# Reading an Antibody Interface on a Bacillaceae Acyl-CoA Thioester Hydrolase

The target is an acyl-CoA thioester hydrolase from Bacillaceae, possibly one domain of the full protein. Enzymes of this family split the thioester bond of acyl-CoA molecules. The binder is an antibody Fv, with a heavy chain (HC) and a light chain (LC), each numbered sequentially from its first residue. Every structure and every effect described here is computed by a structure prediction model, and none has been confirmed by experiment.

Target: MDVKVRVAETDMLGHVNNSSYFIYMEETRLDFLQKLGMEVHSDDYMIVLASAKCDFVRQGYYGQTLEINTIVKRIGRTSFTLVNEISDKESGDLIANGEVIIVYFDIAKQKPAELPESFKAPLQEHLDPA

Starting design: VH: QVQLQQPGTELVNPGASLKMSCKTSGYTFTGYNMHWVKQTPGQGLEWIGAIIPYNGKTSYSQKFKGKATLTTDTSSSTAYMQLSSLTSEDSAVYYCARVFLASFYYWGQGTSVTVSS VL: QIVLTQSPSSLAVSVGEKVTLSCKSSQSLLAFNGKNYFLAWYQQKSGRSPKLLLHWHSIRASGVPDRFTGSGSGTDFTLTISSVKAEDLAVYYCQQEEERPLTFGGGTKLEIK

Computed backbone of the complex, before any changes:
Amino acid sequence: MDVKVRVAETDMLGHVNNSSYFIYMEETRLDFLQKLGMEVHSDDYMIVLASAKCDFVRQGYYGQTLEINTIVKRIGRTSFTLVNEISDKESGDLIANGEVIIVYFDIAKQKPAELPESFKAPLQEHLDPA
Amino acid sequence: QVQLQQPGTELVNPGASLKMSCKTSGYTFTGYNMHWVKQTPGQGLEWIGAIIPYNGKTSYSQKFKGKATLTTDTSSSTAYMQLSSLTSEDSAVYYCARVFLASFYYWGQGTSVTVSS
Amino acid sequence: QIVLTQSPSSLAVSVGEKVTLSCKSSQSLLAFNGKNYFLAWYQQKSGRSPKLLLHWHSIRASGVPDRFTGSGSGTDFTLTISSVKAEDLAVYYCQQEEERPLTFGGGTKLEIK
């Protein structure tokens, strides 16, 4: 998924604010799940972000196009972990590395529930090969 | 499953050119950069260069400018390297490798090039 | 360009021994965040392509046994094999991604007695 950096997402020197990367990760995550045919929300369940971290290894700049690649790092019983590789599309340089933990949440019971096979199977196709 | 497939061996005459392939599968070809690495017994591993498949932009080690030319064919998900004006010093194993998180996570099996003397 | 110097060039050890391999960089590999290092370690068995062991100096690639650990900082990095197995017979290379051209160390050949 590509993201064009906007002025509002940068500081006075034109560098991307660290918090902006979490917005890019969220947009990419929703796009990734949608392309797998997975709904983020229904009457019975929702997908909840439980943890997010991002390591900023190079600076991002106003006017860059960032390319964000997503892989599945882990599939657990009630959760799965995604990795986001955030690169400058023009140079190929790594800009940031994101990691998020997503929980399958039962709305009625107000707690995590076991990932259904309809979620596991598409995620397994993108699992990081050893 | 990510795979990078290279021809196993190439025998070539001095002075000729050679275009070798790296056919990819199991991932979105245009989403990741492709790198090429030379290996010789005496000099180990040497980075040749990289290509960005979606725009064709290349970067080369200074040693390989004029020697190597990197291209892609996105319709076949294949990366190519052409070596020009071959000499015995070009006899080596050549790898294609795909980067993830700055590291060469996936490697082809290598093409062994022998330039006949 | 960044020069990586590996030592020793070769060594022989017995199964079960601890091995420490050195990689020294001509300049810092620290990312601007002050936390991550742009250094990777590869294992290459005879007749095969390199295999990623560690990235960001200390993070094991998926499926790599925990007997392989990476450490170091700044310019000085080590790969440690806590208890060598016969299958660890290989050449080990370090590689930097701080800047282009990307460069590799000269390698350390590990032999099993």

The binder sits on a mixed surface. Strands of the target offer acidic residues (D55, E67, E85), polar ones (N69, N97) and hydrophobic ones (F56, I71, V83). Loops around them add V57, R58 and Q59, the stretch from K89 to L94, and the tail at D128, P129 and A130.

The heavy chain reaches the strands with HC F100, which lies against the target's I71 and E85, and HC L101, whose backbone hydrogen-bonds to E85. HC Y54 rests on K89. The light chain covers the 55–59 stretch: LC F32 spans F56 to Q59, LC N33 hydrogen-bonds to the backbone of F56, and LC K35 forms a salt bridge with D55. The backbones of LC E97 and LC E98 both hydrogen-bond to R58.

## HC Y54M, HC V99I and HC A102P

This round makes three replacements in the heavy chain. In CDR-H2, HC Y54 lies against the target's K89. In CDR-H3, HC A102 touches L94, while HC V99 has no steady contact with the target. The binder with all three replacements should bind the target far less avidly than the best design so far, which stays unchanged. The model settles on no trustworthy pose for the new residues, so the loss cannot be assigned to any one of them. Proline stiffens a backbone, which may matter in a loop like CDR-H3.

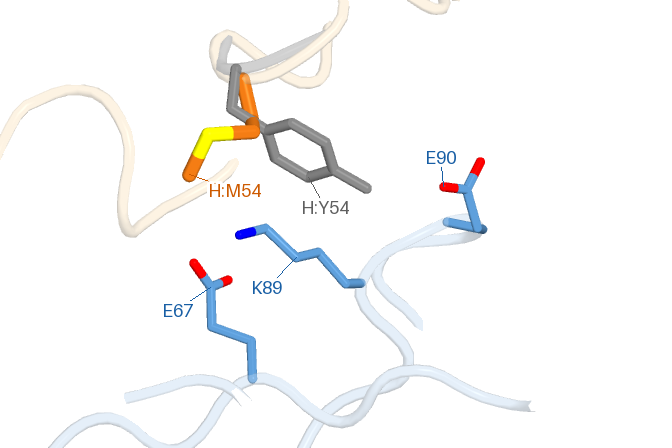
HC Y54M near the target's E67, K89 and E90, with the old side chain gray, the new one orange and the target's residues blue; the variant is laid onto the earlier design's pose. Here and below, any dashes link polar atoms that lie close in one sampled model; the text goes by what most predictions agree on, which may be fewer bonds.

## HC G31E

HC G31, in CDR-H1, hydrogen-bonds to the target's N69 through its backbone. The replacement adds a long, negatively charged side chain. The G31E variant is thought to leave this binder about as able to bind the target as before, and it is not carried forward. The backbone bond to N69 persists and the new side chain finds no partner of its own, which probably explains why so little changes.

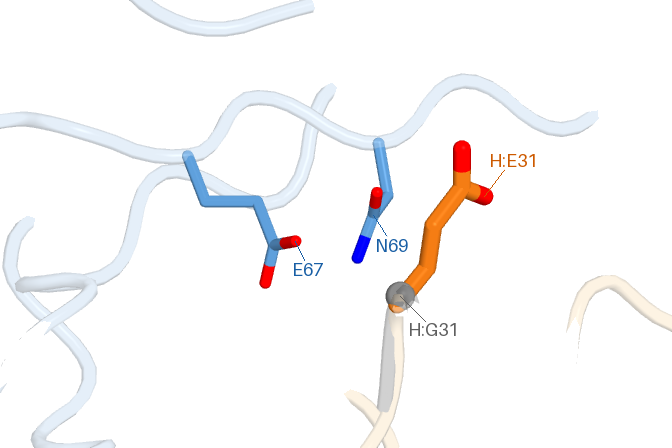
HC G31E beside the target's E67 and N69.

## HC Y106M

HC Y106, near the end of CDR-H3, only grazes the target's D128. Methionine exchanges its aromatic ring and hydroxyl for a flexible, hydrophobic chain. Y106M was evaluated for its effect on binding to the target, and the predicted call is neutral; the best design so far stands. The methionine now lies against P129, and LC N36 picks up a contact with D55. One weak contact seems to have been traded for another.

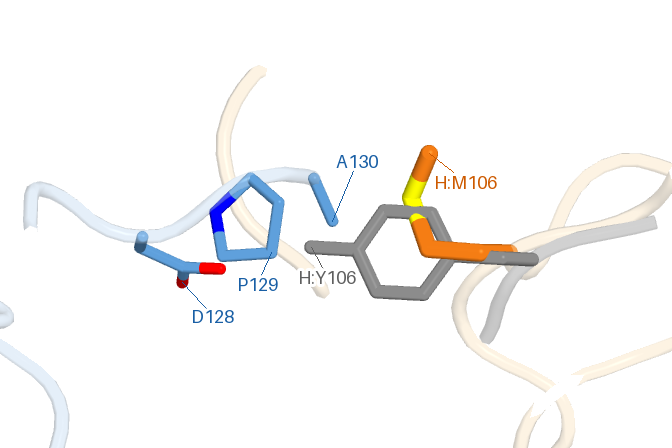
HC Y106M at the target's D128, P129 and A130.

## LC E98L

LC E98, in CDR-L3, hydrogen-bonds to the target's R58 through its backbone, so its acidic side chain is not part of that bond. Leucine removes the charge. Provided E98L is present, the binder's hold on the target is predicted to tighten, and the replacement is carried forward. The backbone bond to R58 is unchanged. Elsewhere, HC L101 gains a contact with V83. These contacts do not really explain the gain, though the lost negative charge is the plainest chemical difference.

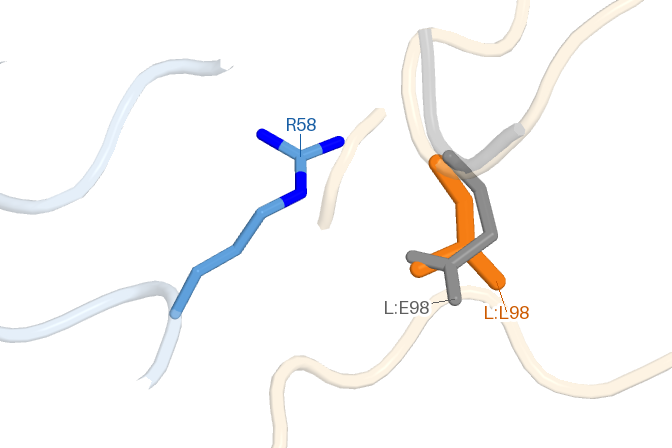
LC E98L beside the target's R58.

## HC K57R, HC A102V and LC L98D

HC K57, in CDR-H2, forms a salt bridge with the target's E90, and arginine would keep its positive charge. HC A102 again touches L94, and valine is somewhat bulkier. LC L98, the newly adopted leucine, becomes a shorter acid than the original glutamate. The binder with these three replacements is expected to bind the target much less avidly than the best design so far, which is retained. No reliable pose emerges for any of the three, so the contacts cannot say which one does the harm.

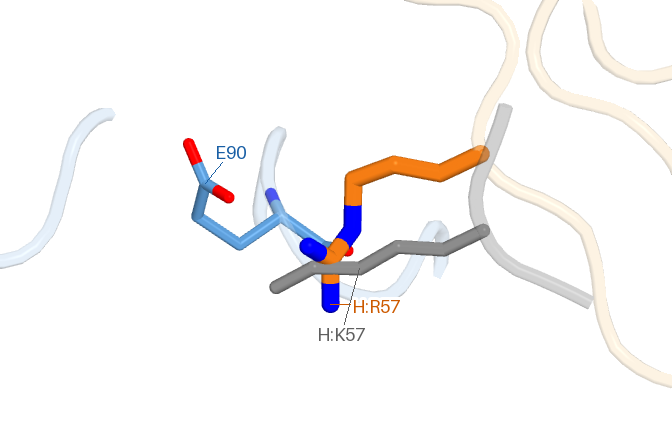
HC K57R facing the target's E90.

## HC Y54S

HC Y54 is still the original tyrosine, lying against the target's K89. Serine replaces its large ring with a small hydroxyl group. The Y54S variant is thought to leave this binder better able to bind the target, and it joins the best design so far. HC S54 now hydrogen-bonds to E67. Around it, HC N33 bonds to the backbone of G92, HC N55 bonds to the backbone of K89, and HC I52 touches G92; only the contact between HC L101 and V83 is lost. A small polar residue probably suits this crowded, acidic spot better than a broad ring.

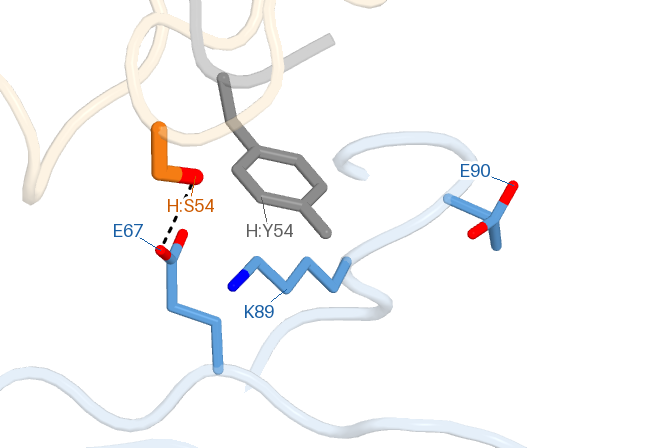
HC Y54S among the target's E67, K89 and E90.

## LC A31G

LC A31, in CDR-L1, places its small methyl group against the target's V57. Glycine takes away only that methyl. A31G was evaluated for its effect on binding to the target, and the predicted call is strongly unfavorable, so alanine stays. HC A102 loses L94, and LC F32 loses both F56 and V57, while new contacts from LC W56 to N97 and LC S62 to P129 do not make up for this. With no side chain, glycine cannot fill the space against V57, and its flexibility may also unsettle the loop.

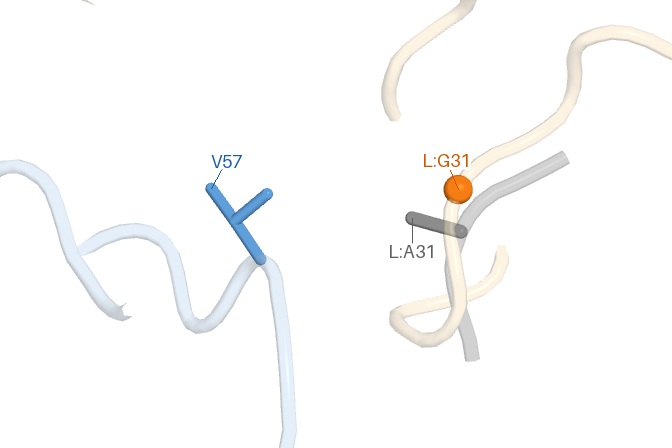
LC A31G at the target's V57.

## HC Y105L

HC Y105, in CDR-H3, lies against the target's A130. Leucine is smaller and lacks the ring, but remains hydrophobic. Provided Y105L is present, the binder's hold on the target is predicted to stay about the same, and the replacement is not kept. Leucine still covers A130, and HC Y32 gains a contact with I71. A small alanine probably asks little of its partner beyond some surface to lie against.

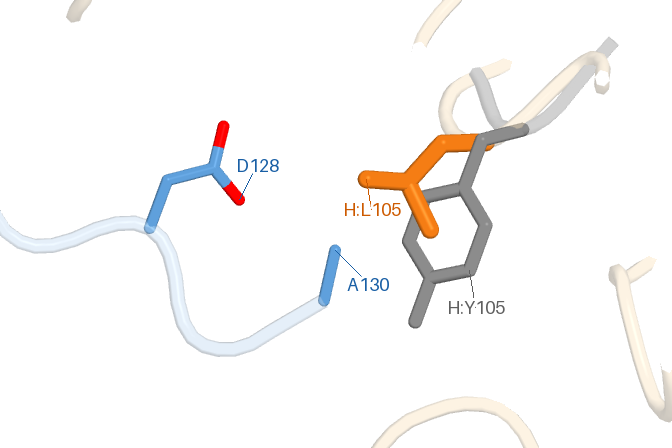
HC Y105L near the target's D128 and A130.

## HC N55W

The side chain of HC N55, in CDR-H2, hydrogen-bonds to the backbone of the target's K89. Tryptophan is far larger. The binder with N55W should bind the target less avidly than the best design so far, by the model's estimate, and asparagine remains. Tryptophan keeps a hydrogen bond to K89's backbone and also covers E90. Yet HC S54 loses E67, HC I52 loses G92, and LC R100 loses its salt bridge with D93. The bulky ring probably crowds out better-placed neighbors.

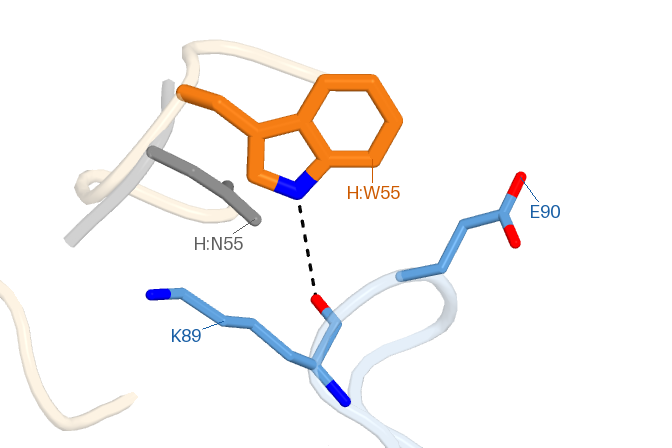
HC N55W at the target's K89 and E90.

## HC N55F, LC F32H and LC W56I

HC N55 hydrogen-bonds to K89's backbone. LC F32 spreads over the target's F56, V57, R58 and Q59, and LC W56, in CDR-L2, covers V57 and L94. The variant with all three replacements is thought to leave this binder far less able to bind the target, and none is adopted. HC F55 lies against K89 and E90 without the hydrogen bond. LC H32 bonds to Q59, and its backbone to V57's, but it no longer covers F56. LC I56 scarcely reaches L94. HC S54 again loses E67. Less aromatic cover over the hydrophobic stretch is a likely part of the loss, though the three effects cannot be separated.

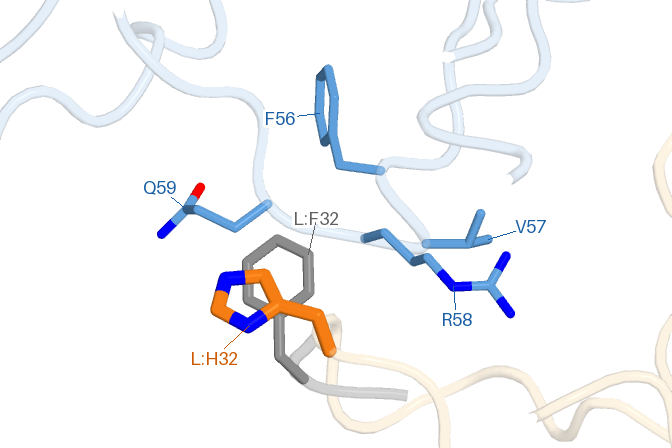
LC F32H over the target's F56, V57, R58 and Q59.

## HC Y105S, LC L98W and LC R100V

HC Y105 covers the target's A130, and LC L98 bonds to R58 through its backbone. LC R100, in CDR-L3, uses its side chain twice, in a hydrogen bond to the backbone of S91 and a salt bridge with D93. This trio was evaluated for its effect on binding to the target, and the predicted call is strongly unfavorable; the best design so far stands. The new residues have no dependable pose. Valine carries no charge and so cannot pair with D93, but the other two replacements may share the blame.

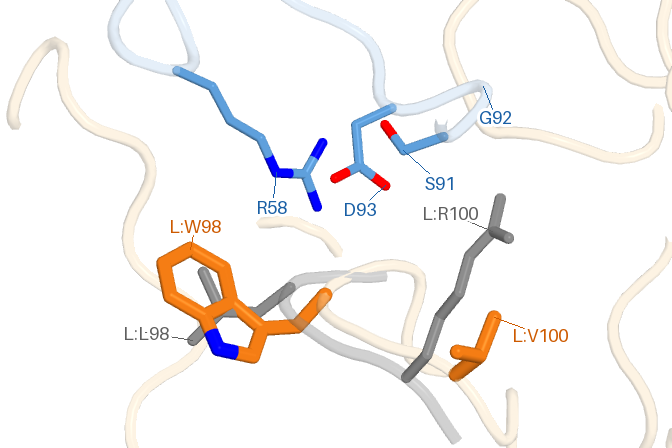
LC R100V and LC L98W near the target's R58, S91, G92 and D93.

## LC R100H

Here LC R100, with its links to the target's S91 and D93, is replaced alone. Histidine is shorter and usually carries little positive charge at neutral pH. Provided R100H is present, the binder's hold on the target is predicted to loosen, and arginine stays. Histidine makes no steady contact with the target. HC S54 also loses E67, and HC K57 no longer lies against E90. The missing salt bridge with D93 is the likeliest cause.

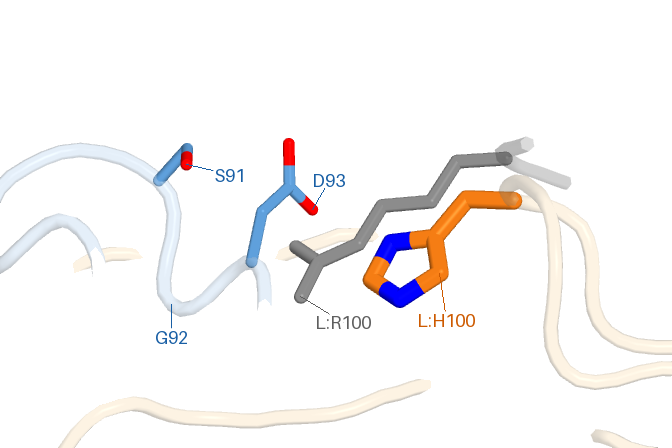
LC R100H facing the target's S91, G92 and D93.

## HC G31S, HC Y105H and LC R100K

HC G31 bonds to the target's N69 through its backbone, HC Y105 covers A130, and LC R100 holds S91 and D93. Serine adds a small hydroxyl, histidine a smaller polar ring, and lysine keeps the positive charge. The binder with these three replacements should, by prediction, bind the target more avidly than the best design so far, and all three are carried forward. Every listed contact survives: HC S31 to N69, HC H105 to A130, and LC K100 to both S91 and D93. The contacts therefore show why the changes are tolerated, but not why they help or which one matters most.

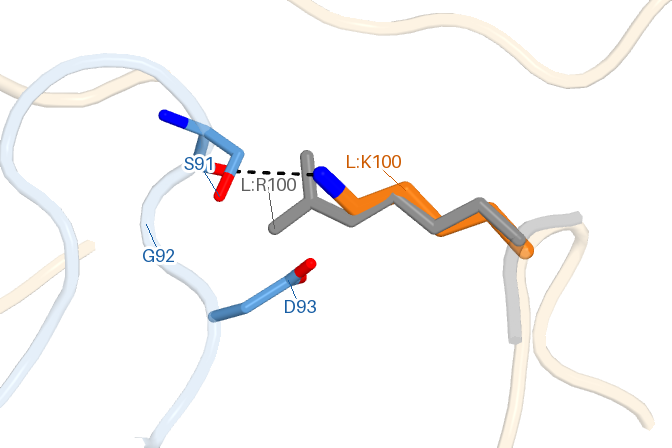
LC R100K reaching the target's S91, G92 and D93.

## LC E97N

LC E97, in CDR-L3, hydrogen-bonds to the target's R58 through its backbone. Asparagine is shorter and uncharged. The E97N variant is thought to leave this binder about as able to bind the target as before, so glutamate stays. The backbone bond to R58 is intact, which fits a side chain that contributes little here.

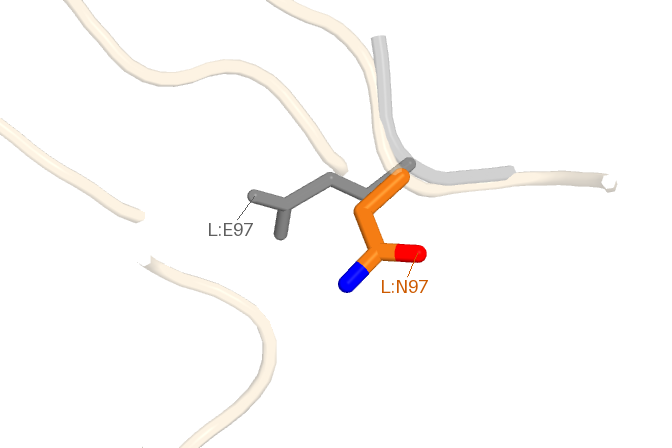
LC E97N, with no target residue close enough to be drawn.

## The final design

The best design overall is the one carrying HC G31S, HC Y54S, HC Y105H, LC E98L and LC R100K. It is predicted to bind far better than the starting design.

Final design: VH: QVQLQQPGTELVNPGASLKMSCKTSGYTFTSYNMHWVKQTPGQGLEWIGAIIPSNGKTSYSQKFKGKATLTTDTSSSTAYMQLSSLTSEDSAVYYCARVFLASFHYWGQGTSVTVSS VL: QIVLTQSPSSLAVSVGEKVTLSCKSSQSLLAFNGKNYFLAWYQQKSGRSPKLLLHWHSIRASGVPDRFTGSGSGTDFTLTISSVKAEDLAVYYCQQELEKPLTFGGGTKLEIK

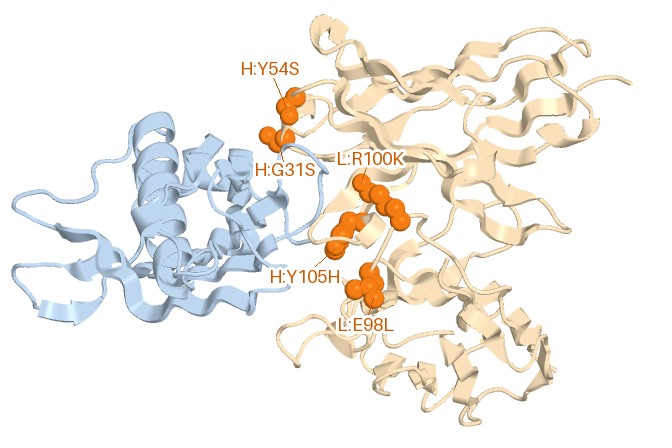
The whole final complex, with the target pale blue, the binder pale orange and the side chains that differ from the start shown as orange spheres.

## What this target wants from a binder

The predictions favor a small polar residue at HC 54, where serine reaches E67, and asparagine at HC 55, where tryptophan alone costs binding and phenylalanine appears only in a losing group. At LC 100 they favor a long, positively charged side chain facing D93: arginine and lysine both keep the salt bridge, while histidine alone is worse.

LC 31 needs its methyl against V57, so glycine is best avoided. LC F32 and LC W56 supply aromatic cover nearby, though their replacements were tried only together. At LC 98, leucine is favored over glutamate; aspartate and tryptophan appear only in losing groups. HC A102 is best left alone, with some doubt, since proline and valine also failed only in company.

Where the backbone makes the contact, as at HC 31 and LC 97, side chains look freer to vary. HC 105 and HC 106 also accept single changes, though serine at HC 105 belongs to a losing group. HC F100, HC L101, LC N33 and LC K35 hold central contacts in the model, but they were never varied, so their importance is inferred from contacts alone.